Biochemist: The site on this NIPSNAP family protein from Nocardia cyriacigeorgica mixes greasy side chains with acidic ones and exposed backbone. How does an antibody cover the first without stranding the polar groups away from water?

The target is: MRIYQLRMYTLATWDALERYRSVHYLRHLTSFPAFDIGLHGLWAEDSDVPRLYALLSYPAHADPADVAARYLASPELRSDMEGFDTADILEVTATQLTPAPGSPML

The starting Fv is: VH: QVQLVQSGAEVKKPGASVKVSCKGSGYTEIFLGTHWVRQAPGQRLEWIGEIDLITLEPKYNQKFKGRVTLTVDISASTAYMELSSLRSEDTAVYYCARRRVIGILYIWGQGTLVTVSS VL: DVVMTQSPLSLPVTPGEPASISCRSSQSLPEWQSRYLFNWYLQKPGQSPQLLIYGVSNRASGVPDRFSGSGSGTDFTLKISRVEAEDVGVYYCMQRLGSPLTFGQGTKVEIK

This is the structural model for those sequences.
Amino acid sequence: MRIYQLRMYTLATWDALERYRSVHYLRHLTSFPAFDIGLHGLWAEDSDVPRLYALLSYPAHADPADVAARYLASPELRSDMEGFDTADILEVTATQLTPAPGSPML
Amino acid sequence: QVQLVQSGAEVKKPGASVKVSCKGSGYTEIFLGTHWVRQAPGQRLEWIGEIDLITLEPKYNQKFKGRVTLTVDISASTAYMELSSLRSEDTAVYYCARRRVIGILYIWGQGTLVTVSS
Amino acid sequence: DVVMTQSPLSLPVTPGEPASISCRSSQSLPEWQSRYLFNWYLQKPGQSPQLLIYGVSNRASGVPDRFSGSGSGTDFTLKISRVEAEDVGVYYCMQRLGSPLTFGQGTKVEIK
Repeated sequence: MRIYQLRMYTLATWDALERYRSVHYLRHLTSFPAFDIGLHGLWAEDSDVPRLYALLSYPAHADPADVAARYLASPELRSDMEGFDTADILEVTATQLTPAPGSPML
Repeated sequence: QVQLVQSGAEVKKPGASVKVSCKGSGYTEIFLGTHWVRQAPGQRLEWIGEIDLITLEPKYNQKFKGRVTLTVDISASTAYMELSSLRSEDTAVYYCARRRVIGILYIWGQGTLVTVSS
Repeated sequence: DVVMTQSPLSLPVTPGEPASISCRSSQSLPEWQSRYLFNWYLQKPGQSPQLLIYGVSNRASGVPDRFSGSGSGTDFTLKISRVEAEDVGVYYCMQRLGSPLTFGQGTKVEIK
């Protein structure tokens, strides 16, 4: 059973959100497997505020903070973020989730 | 617990350069940028620039007209600010501060006094 | 540059009494941006600045609930409901919406 996290990113502008979700976050499809990070969904919030949600998963016995630390220190992160101004990321939150009985995602 | 430790005070003559270091201890994963801010005696805080800790790309306050260079040594968890062509008006305490990923919380260094005098 | 103007610049207070500091920006800061890009800092005597309030109204970790922030547009306020001796120092507002980042002049709070 994997550990799940819902991440929310608040971006400075709609242009920043579009670049992040369509260019930089999609680069994670290639880099995340090297860290055993699953990307299960990526959504923009239907609101006036530019927010992006990502559903991630980690190995059952991993500490997500340790996995994130290895990724944050990696050349893969720098390559994923090349050309993006990280000051445009105004807030990131992470909520750890446990699958409910009968959830289609376990 | 993260602390930022800056290099010691410096006395310089006009026209010289100074390089101030800012070493972090603790978790590097929680910060995306290092800002540099100075405070001349009796004056308000003034932003010098920021270096992105992920992309290693700097941004500068144009007031410094290309006199400032921001760099980072990721493996040493140390950011550097170099200010060249020093003038007496550059006498100030220079602070580093880091912005966080979660929440907008800057952790500040202790400050480095740079004195420019003849 | 966005100019941040604080008032008063000097604020002597009696312990136990309230205090209020005003900060006005030269450009409007829309609410959804200001809740990320407008902050208050406290610089206690002999110390570096410390984050006090972020995003207009959110207290930083360890900041007592006697501190509160409010405001929108061009007008922002920091309040201390009951001033204590440890609250002395210089308070700065700051905006990050425009480049460069700019600070107010500072408000020196001291016990009279």

Structural biologist: All structures and binding outcomes here are computed predictions, not measurements. Numbering is sequential along each chain, and I call binder residues heavy or light. Initially, the heavy chain's second loop lies against target L77, M81, D85 and T86, while the light chain's first loop covers target T10, L90 and E91.

Biochemist: With heavy D to T at position 52 and R to E at position 99, is the complex more or less stable?

Structural biologist: Less stable, by prediction. Heavy D52 and R99 both hydrogen-bond to target T86 in the parent sequence. The mutant has no reliable pose, but a shortened reach and a reversed charge could undo that anchoring.

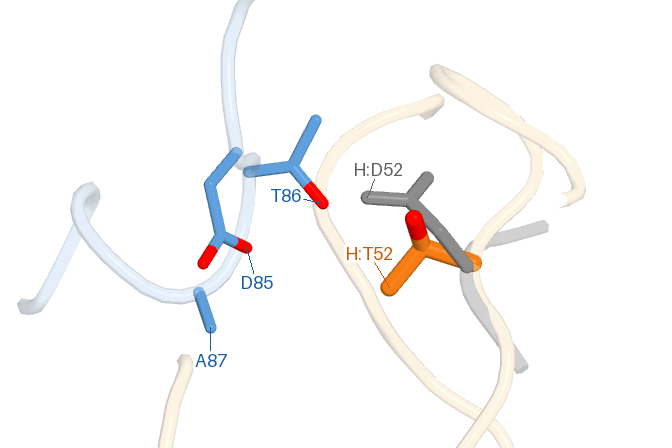
Heavy D to T at position 52, overlaid on the parent pose, with the old side chain gray, the new orange, and target D85, T86 and A87 blue. Dashes in these pictures mark polar contacts in a single prediction; the discussion ignores those that don't recur across predictions.

Biochemist: Is heavy D to T at position 52 with I to R at position 54 a gain, a loss or neutral?

Structural biologist: A predicted loss. Heavy I54 normally rests against target L77, M81 and T86, a largely nonpolar patch that probably suits arginine poorly. The new contacts are uncertain, and removing heavy D52 may also cost something.

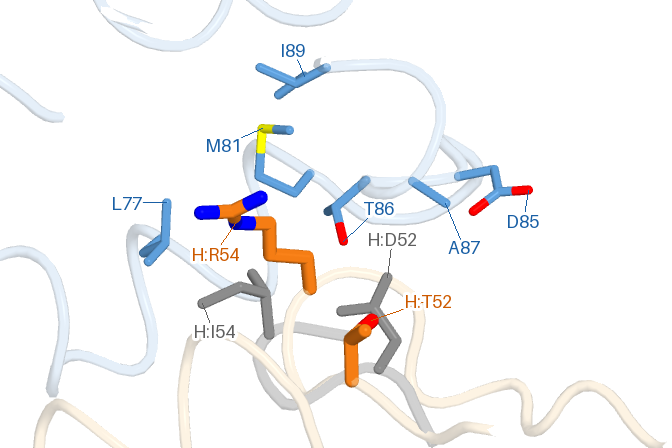
Heavy I to R at position 54 and D to T at position 52, overlaid on the parent pose near target L77, M81 and T86.

Biochemist: I can only afford mutants that improve binding. Does heavy E to Q at position 29 with light Q to W at position 33 qualify?

Structural biologist: It doesn't; modelled binding falls. Heavy E29 only grazes target A69, as light Q33 does target A12. Such faint contacts don't explain the loss, and the mutant cannot be placed with confidence.

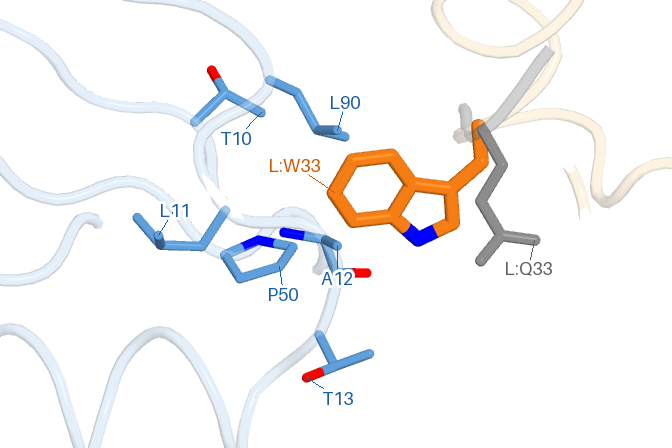
Light Q to W at position 33, overlaid on the parent pose near target T10, A12 and P50.

Biochemist: How do light L to K at position 37 and R to G at position 96 alter the interaction?

Structural biologist: Its predicted strength barely changes, so the parent sequence stays. Lysine leans on target L90, which leucine only brushes, while glycine gives up a hydrogen bond to the target's A87 backbone. The pose shifts, perhaps compensating: heavy I30 meets target L72, and heavy R99 moves from target T86 to the backbone of I89 and L90.

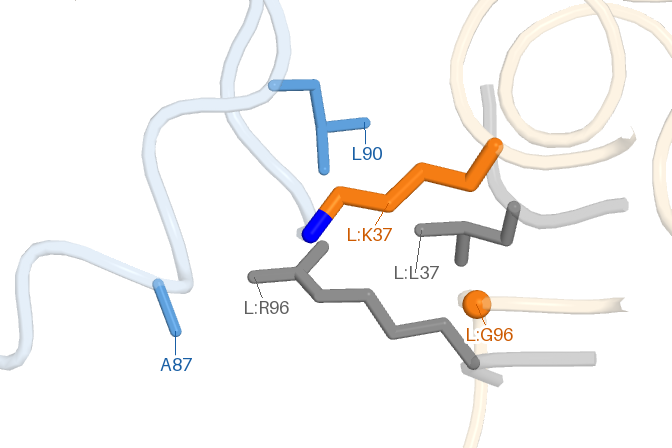
Light L to K at position 37 and R to G at position 96, with target A87 and L90.

Biochemist: My colleague thinks light W to V at position 32 with R to I at position 96 binds more poorly. Is that so?

Structural biologist: The prediction agrees. Light W32 covers target A12 and P50, and light R96 bonds to the target's A87 backbone. No dependable pose emerges, but valine offers less surface, and isoleucine's side chain cannot hydrogen-bond.

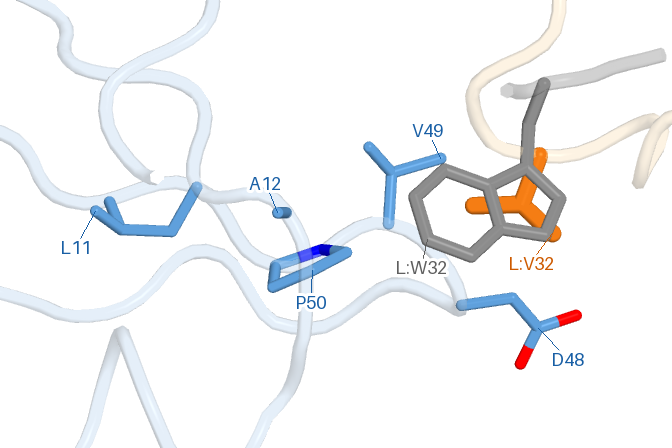
Light W to V at position 32, overlaid on the parent pose near target A12, V49 and P50.

Biochemist: Would heavy K to Y at position 59 with light Y to R at position 36 stabilize or destabilize the complex?

Structural biologist: It is expected to destabilize it. Tyrosine cannot keep heavy K59's salt bridge to target D85, and arginine may fit poorly where light Y36 lies across target T10, L90 and E91. Both are inferences, since the mutant's placement is unresolved.

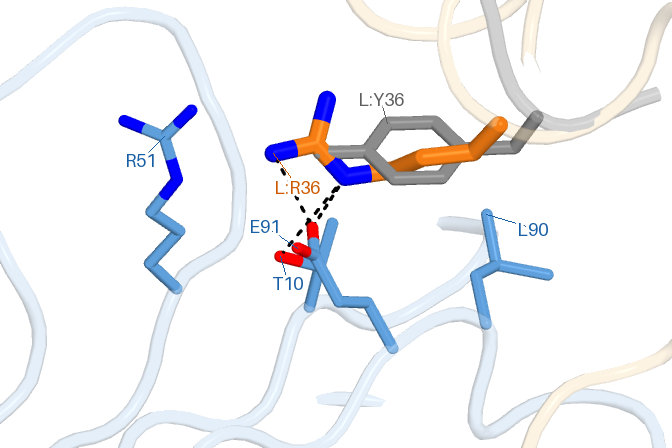
Light Y to R at position 36, with target T10, R51, L90 and E91.

Biochemist: Gain, loss or neutral for heavy I to M at position 104 with light Y to W at position 36?

Structural biologist: A computed loss. Heavy I104 has no lasting contact, whereas light Y36 hydrogen-bonds to target R51 and E91. Tryptophan may be too bulky there, though I have no trustworthy pose to confirm it.

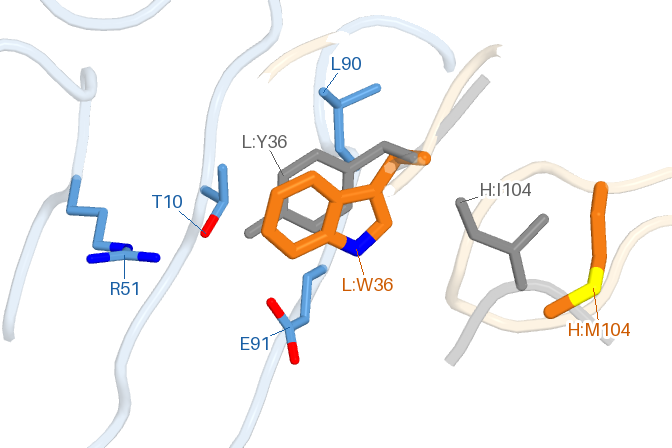
Light Y to W at position 36 and heavy I to M at position 104, with target T10, R51, L90 and E91.

Biochemist: Does heavy I to Y at position 54 with light R to G at position 35 earn a place in my budget?

Structural biologist: No; predicted binding is flat. Tyrosine keeps target L77 but lets go of M81 and T86, and light position 35 stays unengaged. As the pose shifts, bonds to target T86 are lost, while heavy R99 finds the target's I89 and L90 backbone and heavy I102 reaches target V92, apparently an even trade.

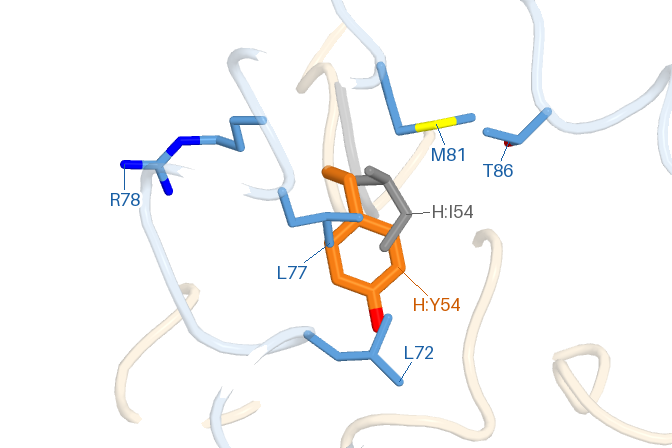
Heavy I to Y at position 54, with target L77, M81 and T86.

Biochemist: What do heavy E to S at position 29 and V to I at position 101 do to the interaction?

Structural biologist: They enhance it in the model, and this becomes the parent sequence. Serine settles against target A69, and isoleucine, one carbon larger than valine, reaches target L72 as well as V92. Heavy L32 and I102 gain contacts with target I89 and V92 respectively, and heavy R99 trades target T86 for the I89 backbone. Broader nonpolar contact plausibly helps, but neither edit is isolated.

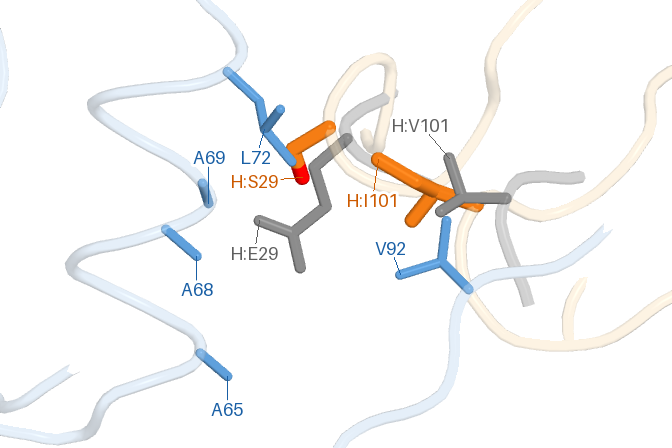
Heavy V to I at position 101 and E to S at position 29, with target A69, L72 and V92.

Biochemist: Take heavy I to S at both positions 54 and 101. Is my colleague right to expect weaker binding than the parent sequence?

Structural biologist: Yes, according to the prediction. Heavy I54 covers target L77 and M81, and heavy I101 covers target L72 and V92. The new arrangement is uncertain, but small polar serines would probably leave both greasy patches bare.

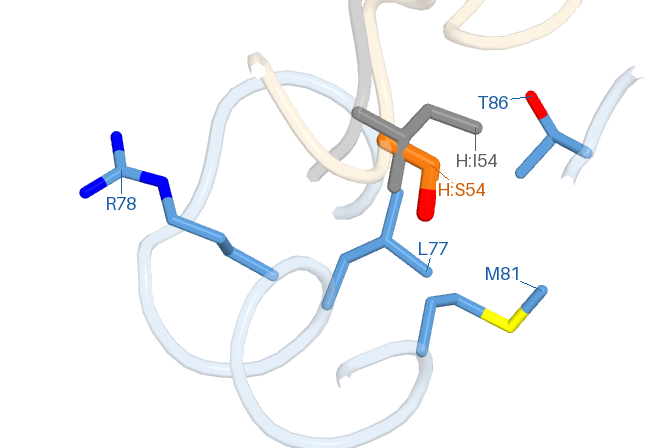
Heavy I to S at position 54, overlaid on the parent pose near target L77, R78, M81 and T86.

Biochemist: Is the complex more or less stable with heavy L to T at position 105 and light Y to L at position 36?

Structural biologist: Far more stable, as computed, and both edits carry forward. Light L36 still touches target T10, L90 and E91, without tyrosine's hydrogen bonds to target R51 and E91. Given the arginine and tryptophan mutants, a compact nonpolar fit may matter more than those bonds. Heavy position 105 makes no persistent contact either way, but could contribute indirectly.

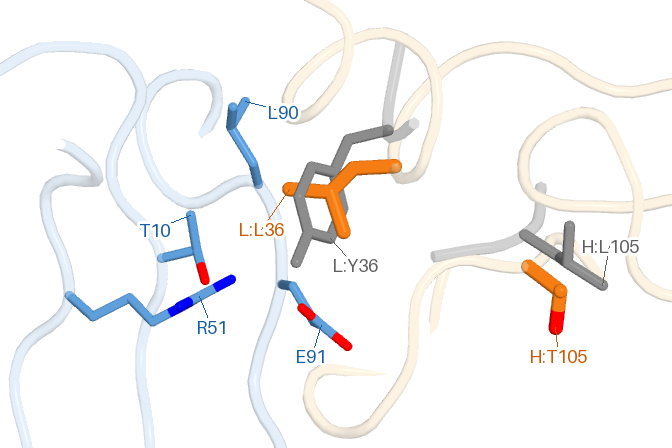
Light Y to L at position 36 and heavy L to T at position 105, with target T10, R51, L90 and E91.

Biochemist: How would you label heavy R to I at position 99 with I to A at position 101?

Structural biologist: A large predicted loss. In the parent sequence, heavy R99 bonds to the backbone of target I89 and L90, and heavy I101 touches target L72. The mutant finds no convincing pose; isoleucine cannot replace those bonds, and alanine is probably too short.

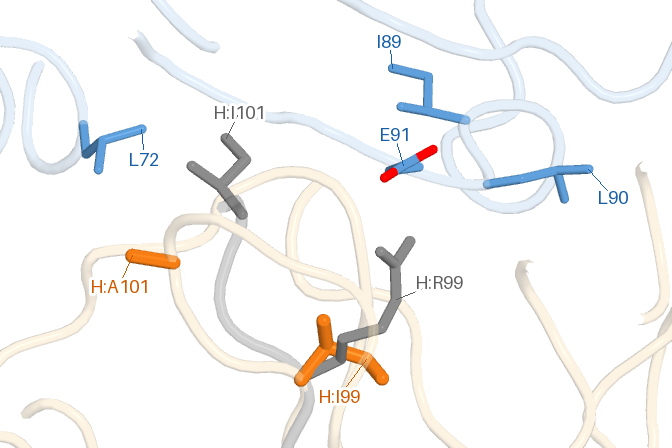
Heavy R to I at position 99 and I to A at position 101, with target L72, I89 and L90.

Biochemist: Is heavy I to T at position 30 with T to N at position 34 worth paying for?

Structural biologist: It is; predicted binding rises, making this the parent sequence. Threonine touches target L72 less than isoleucine does, and heavy position 34 stays unengaged, so direct contacts don't explain it. Heavy T55 now meets target M81 and heavy R99 lies against target L90, suggesting that the loops settle differently.

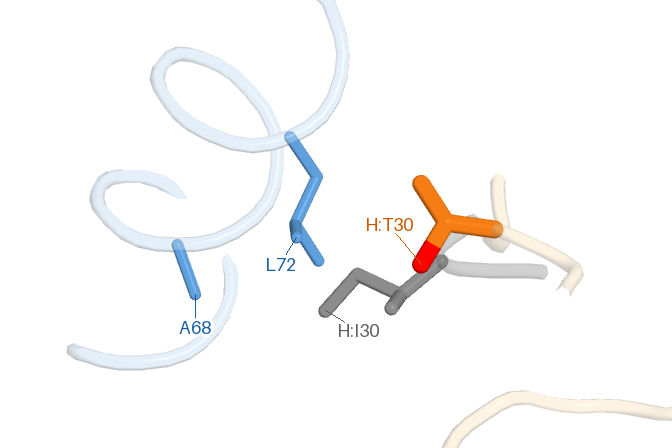
Heavy I to T at position 30, with target A68 and L72.

Biochemist: How does the interaction respond to heavy I to V at position 101 with light P to A at position 30?

Structural biologist: Its modelled strength is about the same, so neither edit is kept. Valine still reaches target L72, and light position 30 holds no contact, though hydrogen bonds to target R78 and A12 lapse elsewhere. Isoleucine's extra carbon seems dispensable in this background.

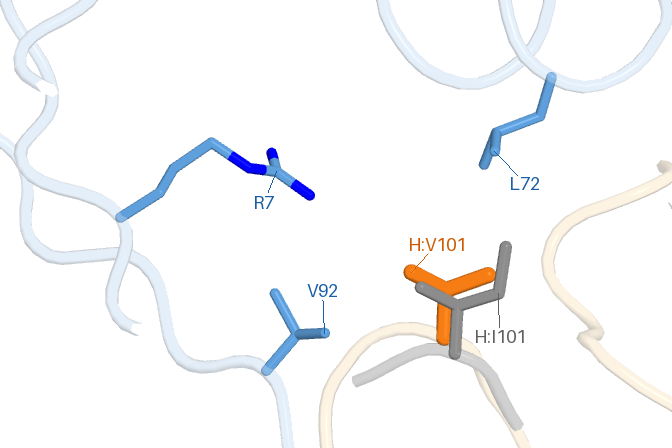
Heavy I to V at position 101, with target R7, L72 and V92.

Biochemist: Does heavy T to I at position 30 with L to N at position 32 weaken binding, as my colleague suspects?

Structural biologist: Yes, the predicted drop is large. Heavy I30 loses threonine's faint touch on target L72. Heavy L32 skims target T86 and I89, whereas asparagine bonds to the T86 backbone. That bond may not repay stripping water from an amide beside a greasy side chain.

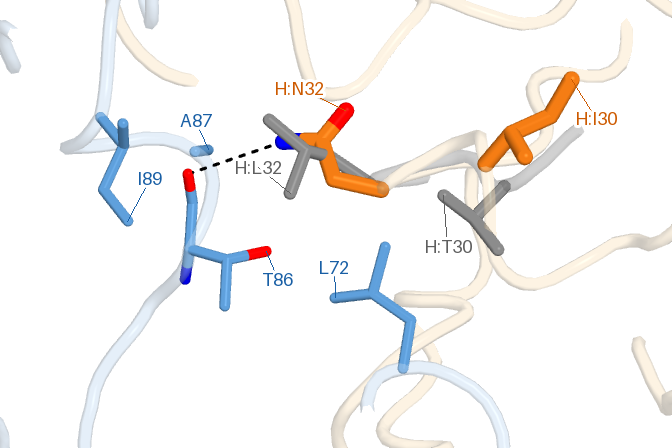
Heavy L to N at position 32 and T to I at position 30, with target L72, T86 and I89.

Biochemist: Would light L to F at position 37 and R to P at position 96 raise or lower the complex's stability?

Structural biologist: Lower it greatly, in the model. Phenylalanine keeps target L90, but proline loses the bond to target A87 and may distort its loop. Despite new contacts elsewhere, heavy R99, I101 and I102 stop packing against target L90, L72 and V92 respectively, which may be the larger cost.

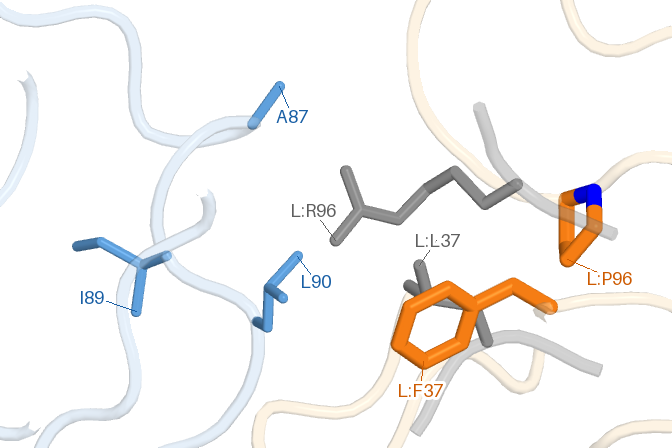
Light R to P at position 96 and L to F at position 37, with target A87, I89 and L90.

Biochemist: And heavy I to V at position 102 with light R to H at position 96: gain, loss or neutral?

Structural biologist: A predicted loss. Valine keeps target V92, but histidine misses target A87, and heavy I54's backbone bond to target R78 disappears. Each bond also lapses in a neutral mutant, so the explanation is incomplete.

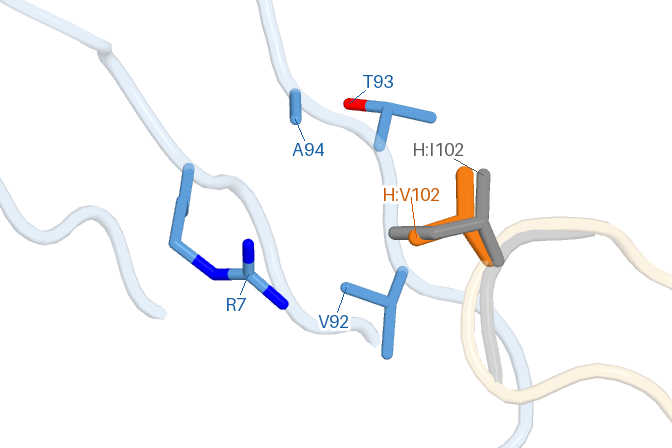
Heavy I to V at position 102, with target V92, T93 and A94.

Biochemist: Which sequence comes out best?

Structural biologist: The one carrying heavy S29, T30, N34, I101 and T105 with light L36, predicted to bind far better than the start: VH: QVQLVQSGAEVKKPGASVKVSCKGSGYTSTFLGNHWVRQAPGQRLEWIGEIDLITLEPKYNQKFKGRVTLTVDISASTAYMELSSLRSEDTAVYYCARRRIIGITYIWGQGTLVTVSS VL: DVVMTQSPLSLPVTPGEPASISCRSSQSLPEWQSRLLFNWYLQKPGQSPQLLIYGVSNRASGVPDRFSGSGSGTDFTLKISRVEAEDVGVYYCMQRLGSPLTFGQGTKVEIK

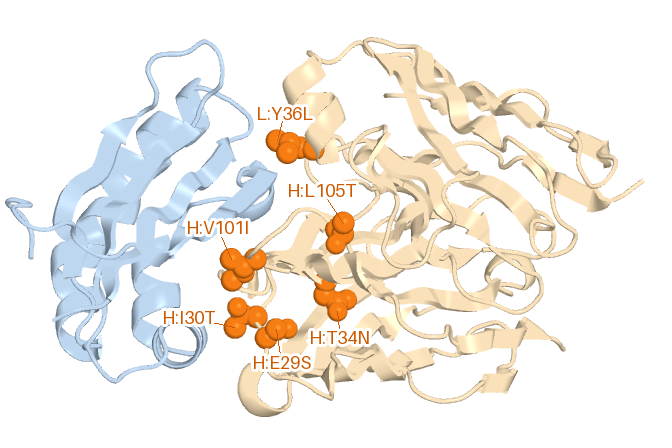
The whole final complex, with the target pale blue, the binder pale orange and side chains that differ from the start as orange spheres.

Biochemist: So what does this target want?

Structural biologist: The predictions favor nonpolar side chains on its greasy patches: heavy I54 on target L77 and M81, isoleucine or valine at heavy 101 on target L72, heavy I102 on target V92, light W32 on target V49 and P50, and compact light L36 on target T10 and L90. Around them, they favor polar partners: heavy D52 for target T86, heavy K59 for target D85, and heavy R99 and light R96 for the target's backbone at I89 and A87.

Because the edits come in pairs, individual preferences remain inferences. Still, the predictions argue against serine or arginine at heavy 54, very small residues at heavy 101, asparagine at heavy 32, arginine or tryptophan at light 36, proline at light 96, and giving up heavy D52 or R99.